Reshaping a minibinder against a hydrogenase maturation protease

A protein surface that mixes oily side chains with charged ones poses a chemical problem. A binder gains by shielding the oily parts from water, but any polar group it buries along the way needs a new partner. The site here, on a hydrogenase maturation protease from an Acidobacteriota bacterium, is such a mixture, with leucines and a phenylalanine among acids and glutamines. All structures and binding effects described below are computed, and only experiments could confirm them.

Target sequence: MIEKPIVVAALGSPMASDDAVGLHLLKKMDTFSGNIEKKFWADVDGLTLAQELMDLEHRAVFLIDCADMGIPPGETRTFNQNALKLSSSSVSTHGFGVQEALQLVSALGCSIDARIYGVQPFDCSPSTRMTSEMEARFPAILLACRKSIEAFILEKTCA

Starting binder, 72 residues: GLTPEEEYALRSAEVYEKAGEKYNFDPDVLIALLQGFVEGFEKAGDKKDAKNARIMKKQAEIFKKKKAAREQ

Backbone model:
Amino acid sequence: MIEKPIVVAALGSPMASDDAVGLHLLKKMDTFSGNIEKKFWADVDGLTLAQELMDLEHRAVFLIDCADMGIPPGETRTFNQNALKLSSSSVSTHGFGVQEALQLVSALGCSIDARIYGVQPFDCSPSTRMTSEMEARFPAILLACRKSIEAFILEKTCA
Amino acid sequence: GLTPEEEYALRSAEVYEKAGEKYNFDPDVLIALLQGFVEGFEKAGDKKDAKNARIMKKQAEIFKKKKAAREQ
Repeated sequence: MIEKPIVVAALGSPMASDDAVGLHLLKKMDTFSGNIEKKFWADVDGLTLAQELMDLEHRAVFLIDCADMGIPPGETRTFNQNALKLSSSSVSTHGFGVQEALQLVSALGCSIDARIYGVQPFDCSPSTRMTSEMEARFPAILLACRKSIEAFILEKTCA
Repeated sequence: GLTPEEEYALRSAEVYEKAGEKYNFDPDVLIALLQGFVEGFEKAGDKKDAKNARIMKKQAEIFKKKKAAREQ
């Protein structure tokens, strides 16, 4: 039986400046140490996101998201699906974000094994370009994000 | 007719119900979660959050009605 790959998914809008950071990060990652499926969830609404998450069923998923976490811009945080969230003010820049979607699908009885890598934006105003500040931080964030993904892969393949 | 927000709320509630039935969900848990999201979005005061709050209020109402109808 072929084991289904771990999913690494990026969310964001390519038309909302720094909100695209997760999409850009994942595009720069060609290879991983394990069996990985990359997914790009650009401009997905809450219903679409919930459906995509439920379609994963029991697969482990690493989610890269741009989020207002109340920390300095350009900084990052990692969350597990078991962490209780505050309301919309502590998560995604999309309003109805990935943490809300994970809680919703859990309330529907669908169990998701997820880790969220949040990136704090400088600005998400309409633009096809990230802020110059995010561009300057991008190489460091890319290295840290890749390292976090590799740790996740190790955890899920050695469990 | 239905507003676009009302139509979205109905369509999404149908998707959630189908999934919840597949996974044998507890509607009280879903209703409580949606009400909690509404509270958070209304407190934040953003226009986008206000729209989310309105949609989720309708979703919670829809599931309350569906639950009541099944218990009869």

The binder's first helix lies along target Leu47 and reaches to Leu108 and the loop beyond. Its second helix covers target Phe96 and the stretch from Glu100 to Leu108, with help from the third. Each round edits the parent, meaning the best design so far, and is judged against it.

Round 1 makes F25H and F37W, and predicted binding is much weaker. In the parent, loop residue Phe25 rests on target Leu108, while Phe37 in the second helix lies against target Phe96, Glu100 and Gln103. Histidine is more polar and tryptophan bulkier, so either could spoil a fit, but the variant has no reliable pose to inspect.

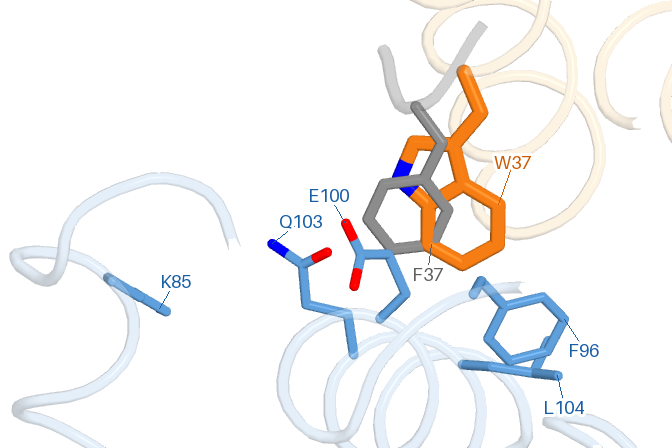
F37W near target Phe96, Glu100 and Gln103, with the old side chain gray, the new one orange and target residues blue. Only one of the repeated predictions is pictured each time, with dashes for its possible hydrogen bonds; the description keeps to bonds found in a majority of the models.

Round 2 brings Y8W and S12L to the first helix, and predicted binding is much stronger. Both positions touch target Leu47 before and after, though Trp8 gives up tyrosine's hydrogen bond to its backbone. Leucine plausibly covers this oily side chain better than serine can. Binder Arg11 also gains a salt bridge to target Asp45, a hydrogen bond to Thr48 and contact with Leu47, while a few contacts with target Leu104 and Ala107 lapse. This variant becomes the parent.

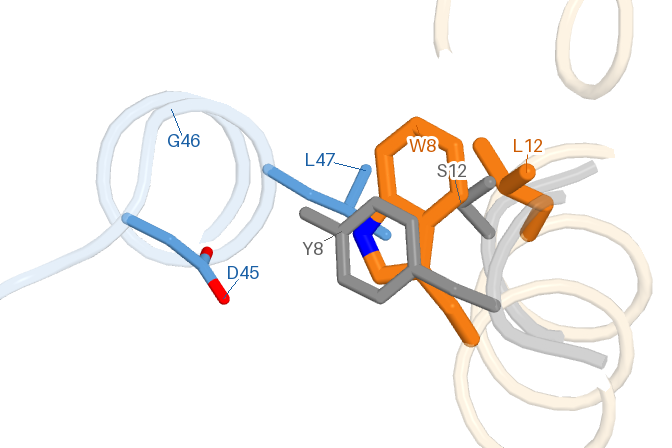
Y8W and S12L beside target Asp45, Gly46 and Leu47.

With V15L and M56Q in round 3, predicted binding is about the same. The longer leucine in the first helix trades target Leu47 and Gln51 for Met54 and Leu108. In the third helix, Gln56 only grazes target Phe96 and Leu104, which methionine lay against. Both changes may be mild, or they may cancel, and neither is kept.

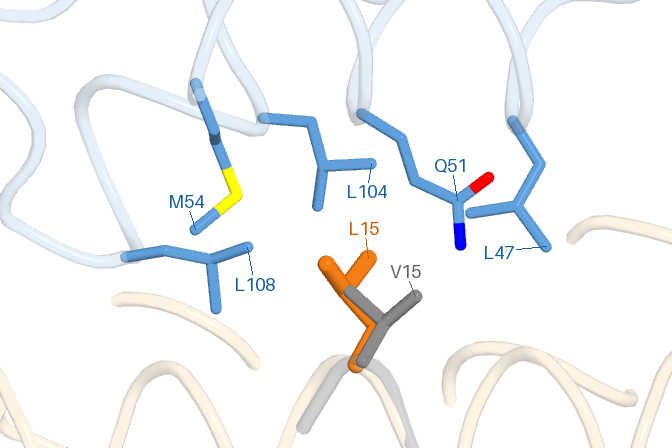
V15L among target Leu47, Gln51, Met54 and Leu108.

Round 4 tries F25M and M56W, which make predicted binding weaker. Met25 still touches target Leu108, and Trp56 keeps target Leu104 but exchanges Phe96 for Leu47. Losing the ring at 25 or the Phe96 contact could be the cost. A new hydrogen bond from binder Tyr23 to target Glu57 does not rescue the variant.

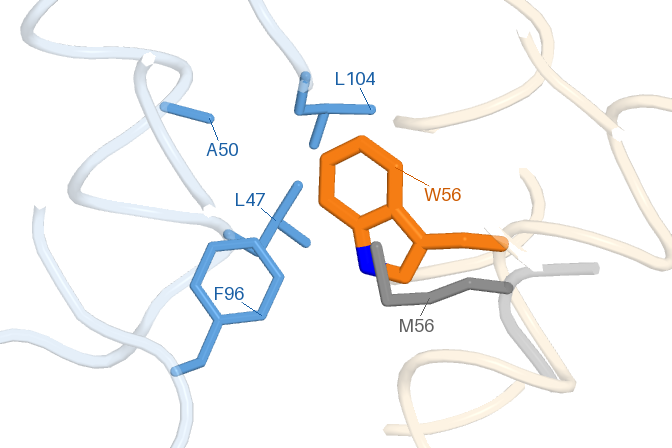
M56W near target Leu47, Phe96 and Leu104.

Y23E and F37Y come in round 5, and predicted binding is much weaker. Tyr23, in the first helix, covered target Leu108, Gly109 and Cys110, whereas glutamate finds no lasting contact and may be repelled by nearby target Glu57. Tyr37 adds hydrogen bonds to target Gln103 and the Glu100 backbone, a reminder that extra hydrogen bonds need not make a better design.

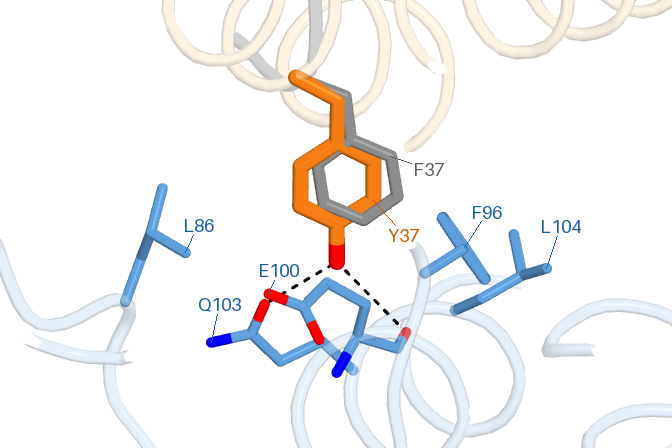
F37Y beside target Phe96, Glu100 and Gln103.

In round 6, Y23N with M56Q gives weaker predicted binding. Asn23 hydrogen bonds to the backbone of target Leu108 and Gly109 but rests only against Gly109, and Gln56 again skims target Phe96 and Leu104. Since M56Q was part of a neutral pair earlier, the loss of tyrosine's broad ring is the likelier cause.

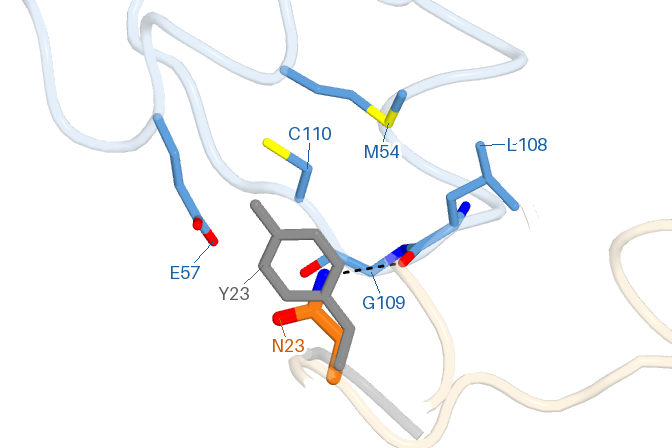
Y23N near target Leu108, Gly109 and Cys110.

Round 7 combines W8Y and Y16F, and predicted binding is stronger. Position 8 returns to tyrosine and stays on target Leu47. Phe16, also in the first helix, stays on target Leu108 while shedding a hydroxyl that may have been costly to bury. Binder Tyr23 now touches and hydrogen bonds to target Glu57. Neither edit can be credited alone, and both pass into the new parent.

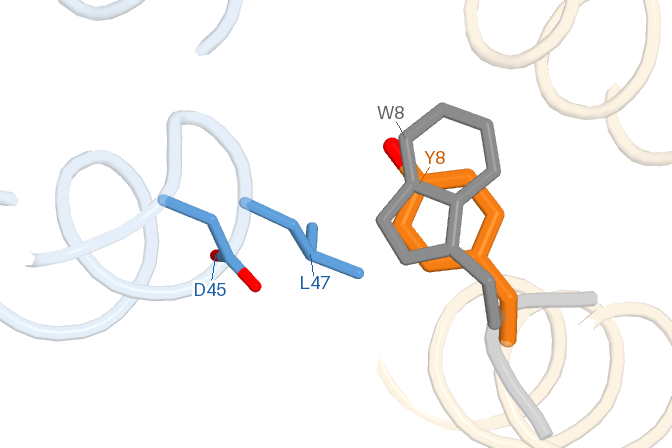
W8Y beside target Asp45 and Leu47.

After R11A and Y23D in round 8, predicted binding is much weaker, and no dependable pose emerges. The parent's Arg11 pairs with target Asp45, lies on Leu47 and hydrogen bonds to Thr48 and Gln51, a network alanine cannot reproduce. Aspartate at 23 would remove the ring and put a negative charge near target Glu57.

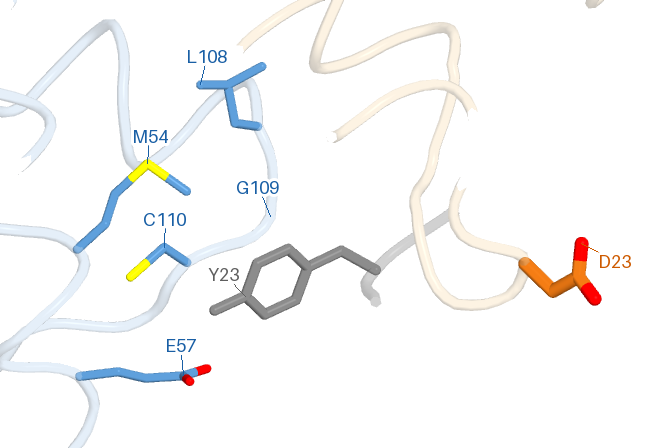
Y23D laid onto the parent's pose, near target Glu57, Leu108 and Cys110.

Round 9 introduces G36A and D46H, leaving predicted binding essentially unchanged. Position 36 in the second helix has no lasting target contact either way. In the following loop, Asp46 only brushed target Gly95, while histidine lies along target Thr93 to Gly95 and hydrogen bonds to the backbone of Ser92 and Thr93. The contacts do not explain why this brings no gain, and the parent stands.

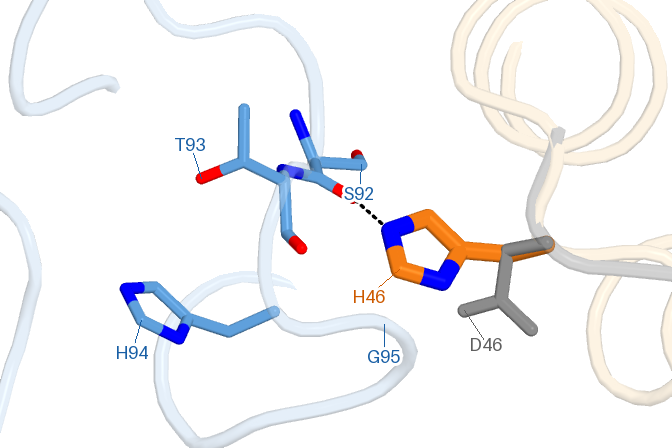
D46H along target Ser92, Thr93, His94 and Gly95.

Round 10 puts L30Q and F37R in the second helix, and predicted binding is much weaker. Gln30 retains leucine's contact with target Leu108 and adds a hydrogen bond to the Ala107 backbone, but Arg37 holds none of phenylalanine's contacts, even with target Glu100 available as an opposite charge. The binder shifts, and its Lys22 and Tyr23 lose their polar links to target Glu57. These positions seem to prefer nonpolar side chains.

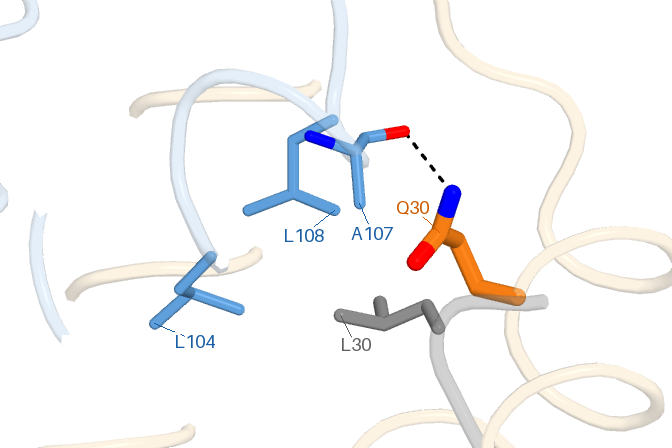
L30Q near target Leu104, Ala107 and Leu108.

For R11K and F37V in round 11, predicted binding is much weaker. Lys11 keeps the charge and the contact with target Leu47, yet loses the salt bridge and both hydrogen bonds, probably because one amino group cannot span what arginine's forked tip can. Val37 appears too short to reach the target steadily.

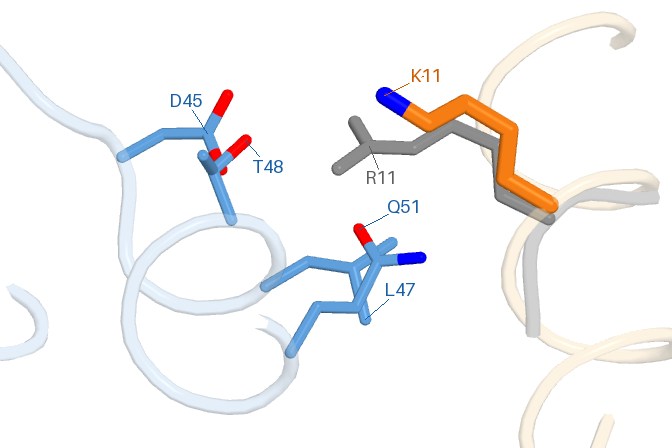
R11K beside target Asp45, Leu47, Thr48 and Gln51.

Round 12 pairs F25Q with F37L, and predicted binding is much weaker. Glutamine would offer a polar group to target Leu108, and leucine would remove the flat ring from target Phe96. With no trustworthy pose, these explanations remain conjecture.

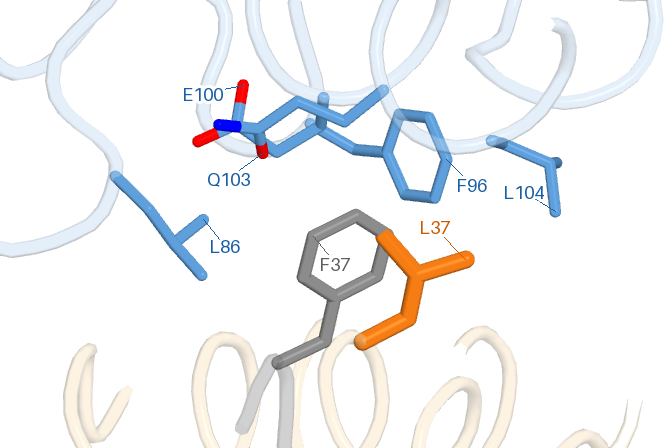
F37L laid onto the parent's pose, near target Phe96, Glu100 and Gln103.

A19M and Y23L, both in the first helix, make predicted binding much weaker in round 13. Met19 adds target Met54 to alanine's contact with Leu108. Leu23 keeps target Gly109 and Cys110 but loses Leu108 and Glu57. Oiliness alone may not replace tyrosine, although crowding by methionine could also contribute.

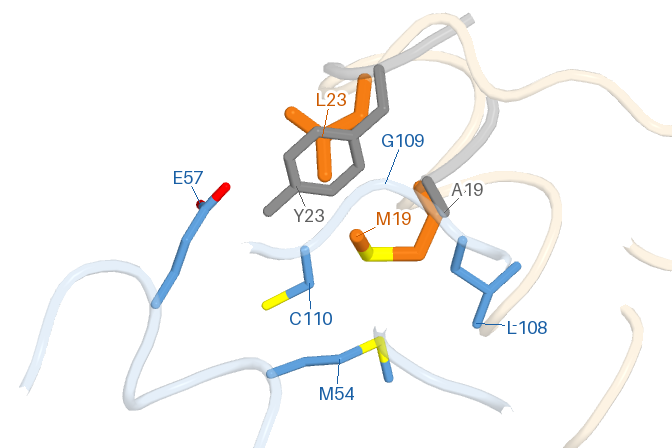
Y23L and A19M near target Met54, Glu57, Leu108 and Cys110.

Round 14 tests R11Y and F25W, and predicted binding is much weaker. Tyr11, like lysine, retains only target Leu47 from arginine's network. Trp25 still meets target Leu108, but binder Leu30 loses its contact there, perhaps displaced by the larger ring.

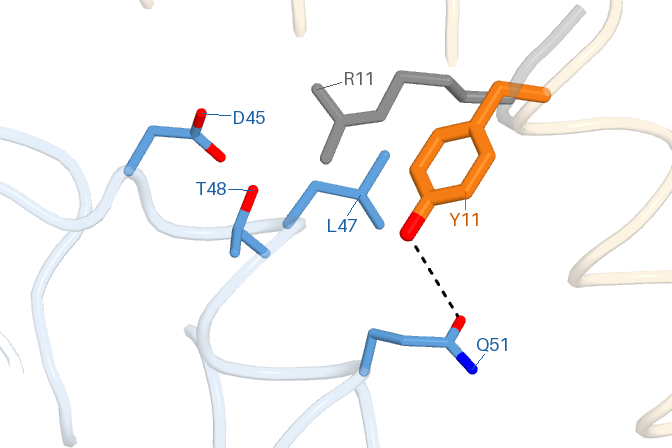
R11Y beside target Asp45, Leu47, Thr48 and Gln51.

With P27F and A32K in round 15, predicted binding is much weaker and the pose cannot be resolved. Neither of these second-helix positions touches the target steadily in the parent, so contacts offer no explanation. Proline often helps start a helix and alanine fits tight spaces, so the binder's own fold may be disturbed.

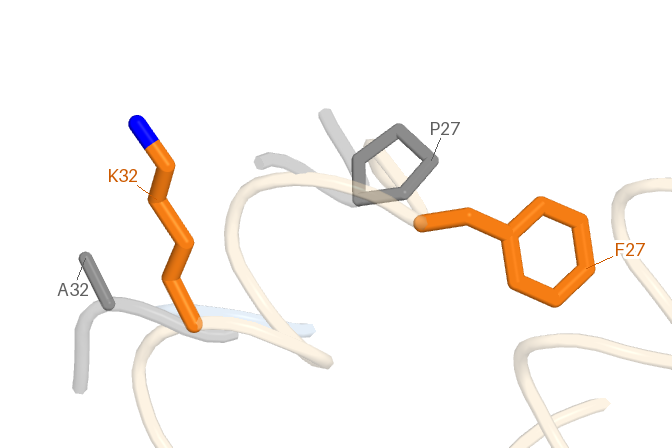
P27F and A32K, with no target residue close enough to be drawn.

Round 16 makes L12Y and F41V, giving much weaker predicted binding and no credible pose. Tyrosine may be too large where Leu12 met target Leu47. Valine would probably leave a gap where Phe41, in the second helix, covered target Gly95, Phe96 and Glu100.

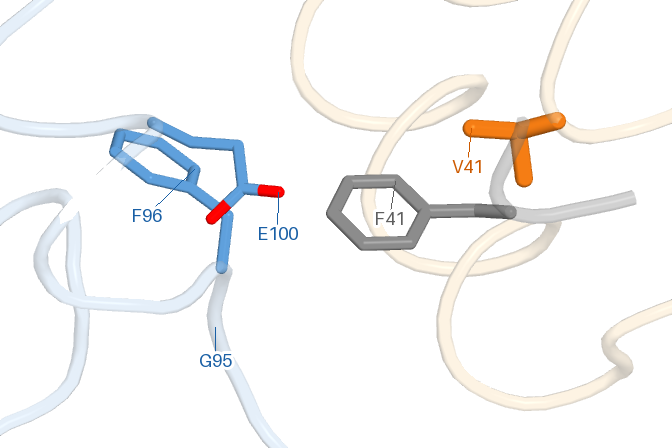
F41V near target Gly95, Phe96 and Glu100.

In round 17, L30I and F41H yield weaker predicted binding. Ile30 adds target Leu104 and Ala107 to its Leu108 contact. His41 hydrogen bonds to target Glu100 but leaves Gly95 and Phe96, and binder Asp49 loses its hydrogen bond to the Phe96 backbone. Uncovering this loop is a plausible cause.

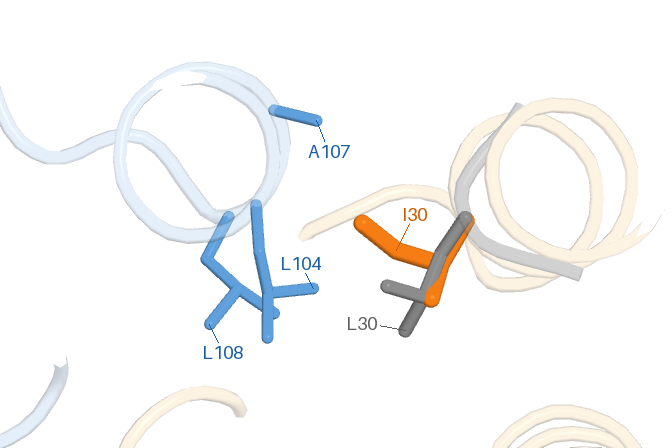
L30I against target Leu104, Ala107 and Leu108.

Round 18 brings Y23M and M56I, and predicted binding is much weaker. Met23 makes only glancing contact with target Leu108 and gives up Glu57, Gly109 and Cys110. Ile56 stays on target Phe96, though binder Phe37 loses contact with it. The pattern again suggests that a flexible chain cannot stand in for tyrosine's ring and hydroxyl.

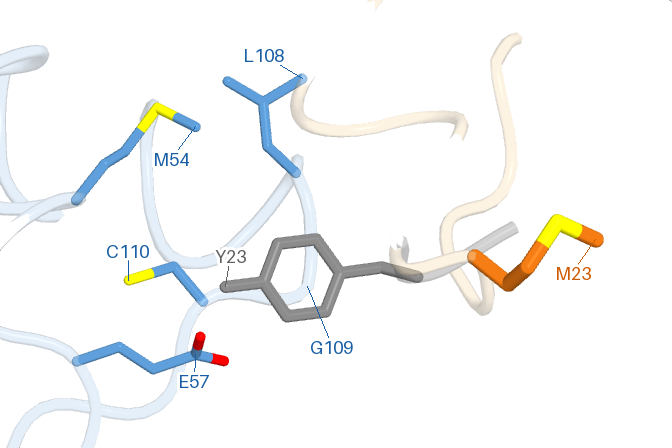
Y23M near target Glu57, Leu108, Gly109 and Cys110.

L12V and V15L in round 19 leave predicted binding about level. Val12 still touches target Leu47, Leu15 moves from target Gln51 to Met54 and Leu108, and binder Arg11 loses its hydrogen bond to Gln51. Modest aliphatic swaps seem tolerated here, but the parent is retained.

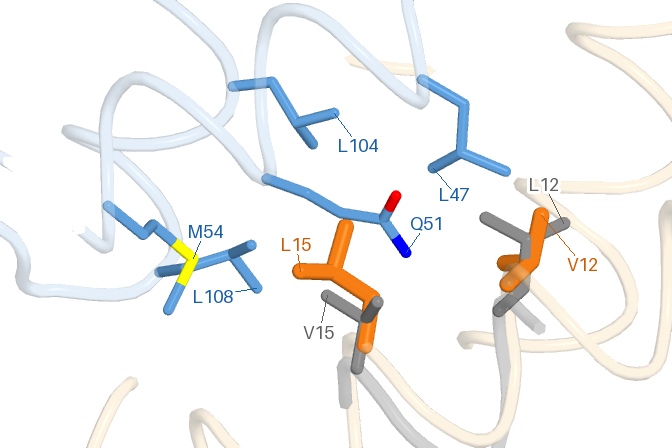
V15L and L12V near target Leu47, Gln51, Met54 and Leu108.

The best design is the one from round 7, with a confidently modelled interface and much stronger predicted binding than the start. Because position 8 returned to tyrosine, it differs only by S12L and Y16F, so the overall gain does not need Trp8.

Final sequence: GLTPEEEYALRLAEVFEKAGEKYNFDPDVLIALLQGFVEGFEKAGDKKDAKNARIMKKQAEIFKKKKAAREQ

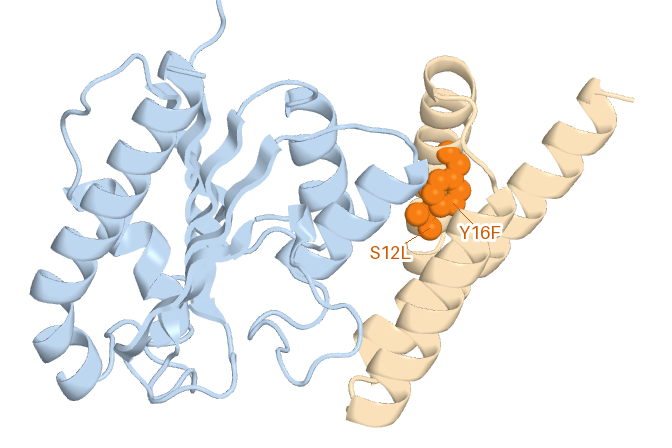
The final complex, with the target pale blue, the binder pale orange and side chains that differ from the start as orange spheres.

The predictions favor a binder that covers three nonpolar patches and secures their polar edges, though paired edits make each single preference an inference. Target Leu47 suits an aliphatic side chain, leucine or valine, at binder position 12, with Tyr8 alongside and Arg11 reaching target Asp45, Thr48 and Gln51. Target Leu108 suits a nonpolar cluster of binder Phe16, Ala19, Phe25 and Leu30, bordered by Tyr23, whose ring covers the adjoining loop and whose hydroxyl meets target Glu57. Target Phe96 and its neighbors suit phenylalanines at binder positions 37 and 41, supported by Met56.

The predictions argue against replacing Arg11, Tyr23, Phe25, Phe37 or Phe41, even with close relatives, and against placing acids near target Glu57. They also discourage trading nonpolar coverage for extra hydrogen bonds, or assuming that positions away from the interface are free to change.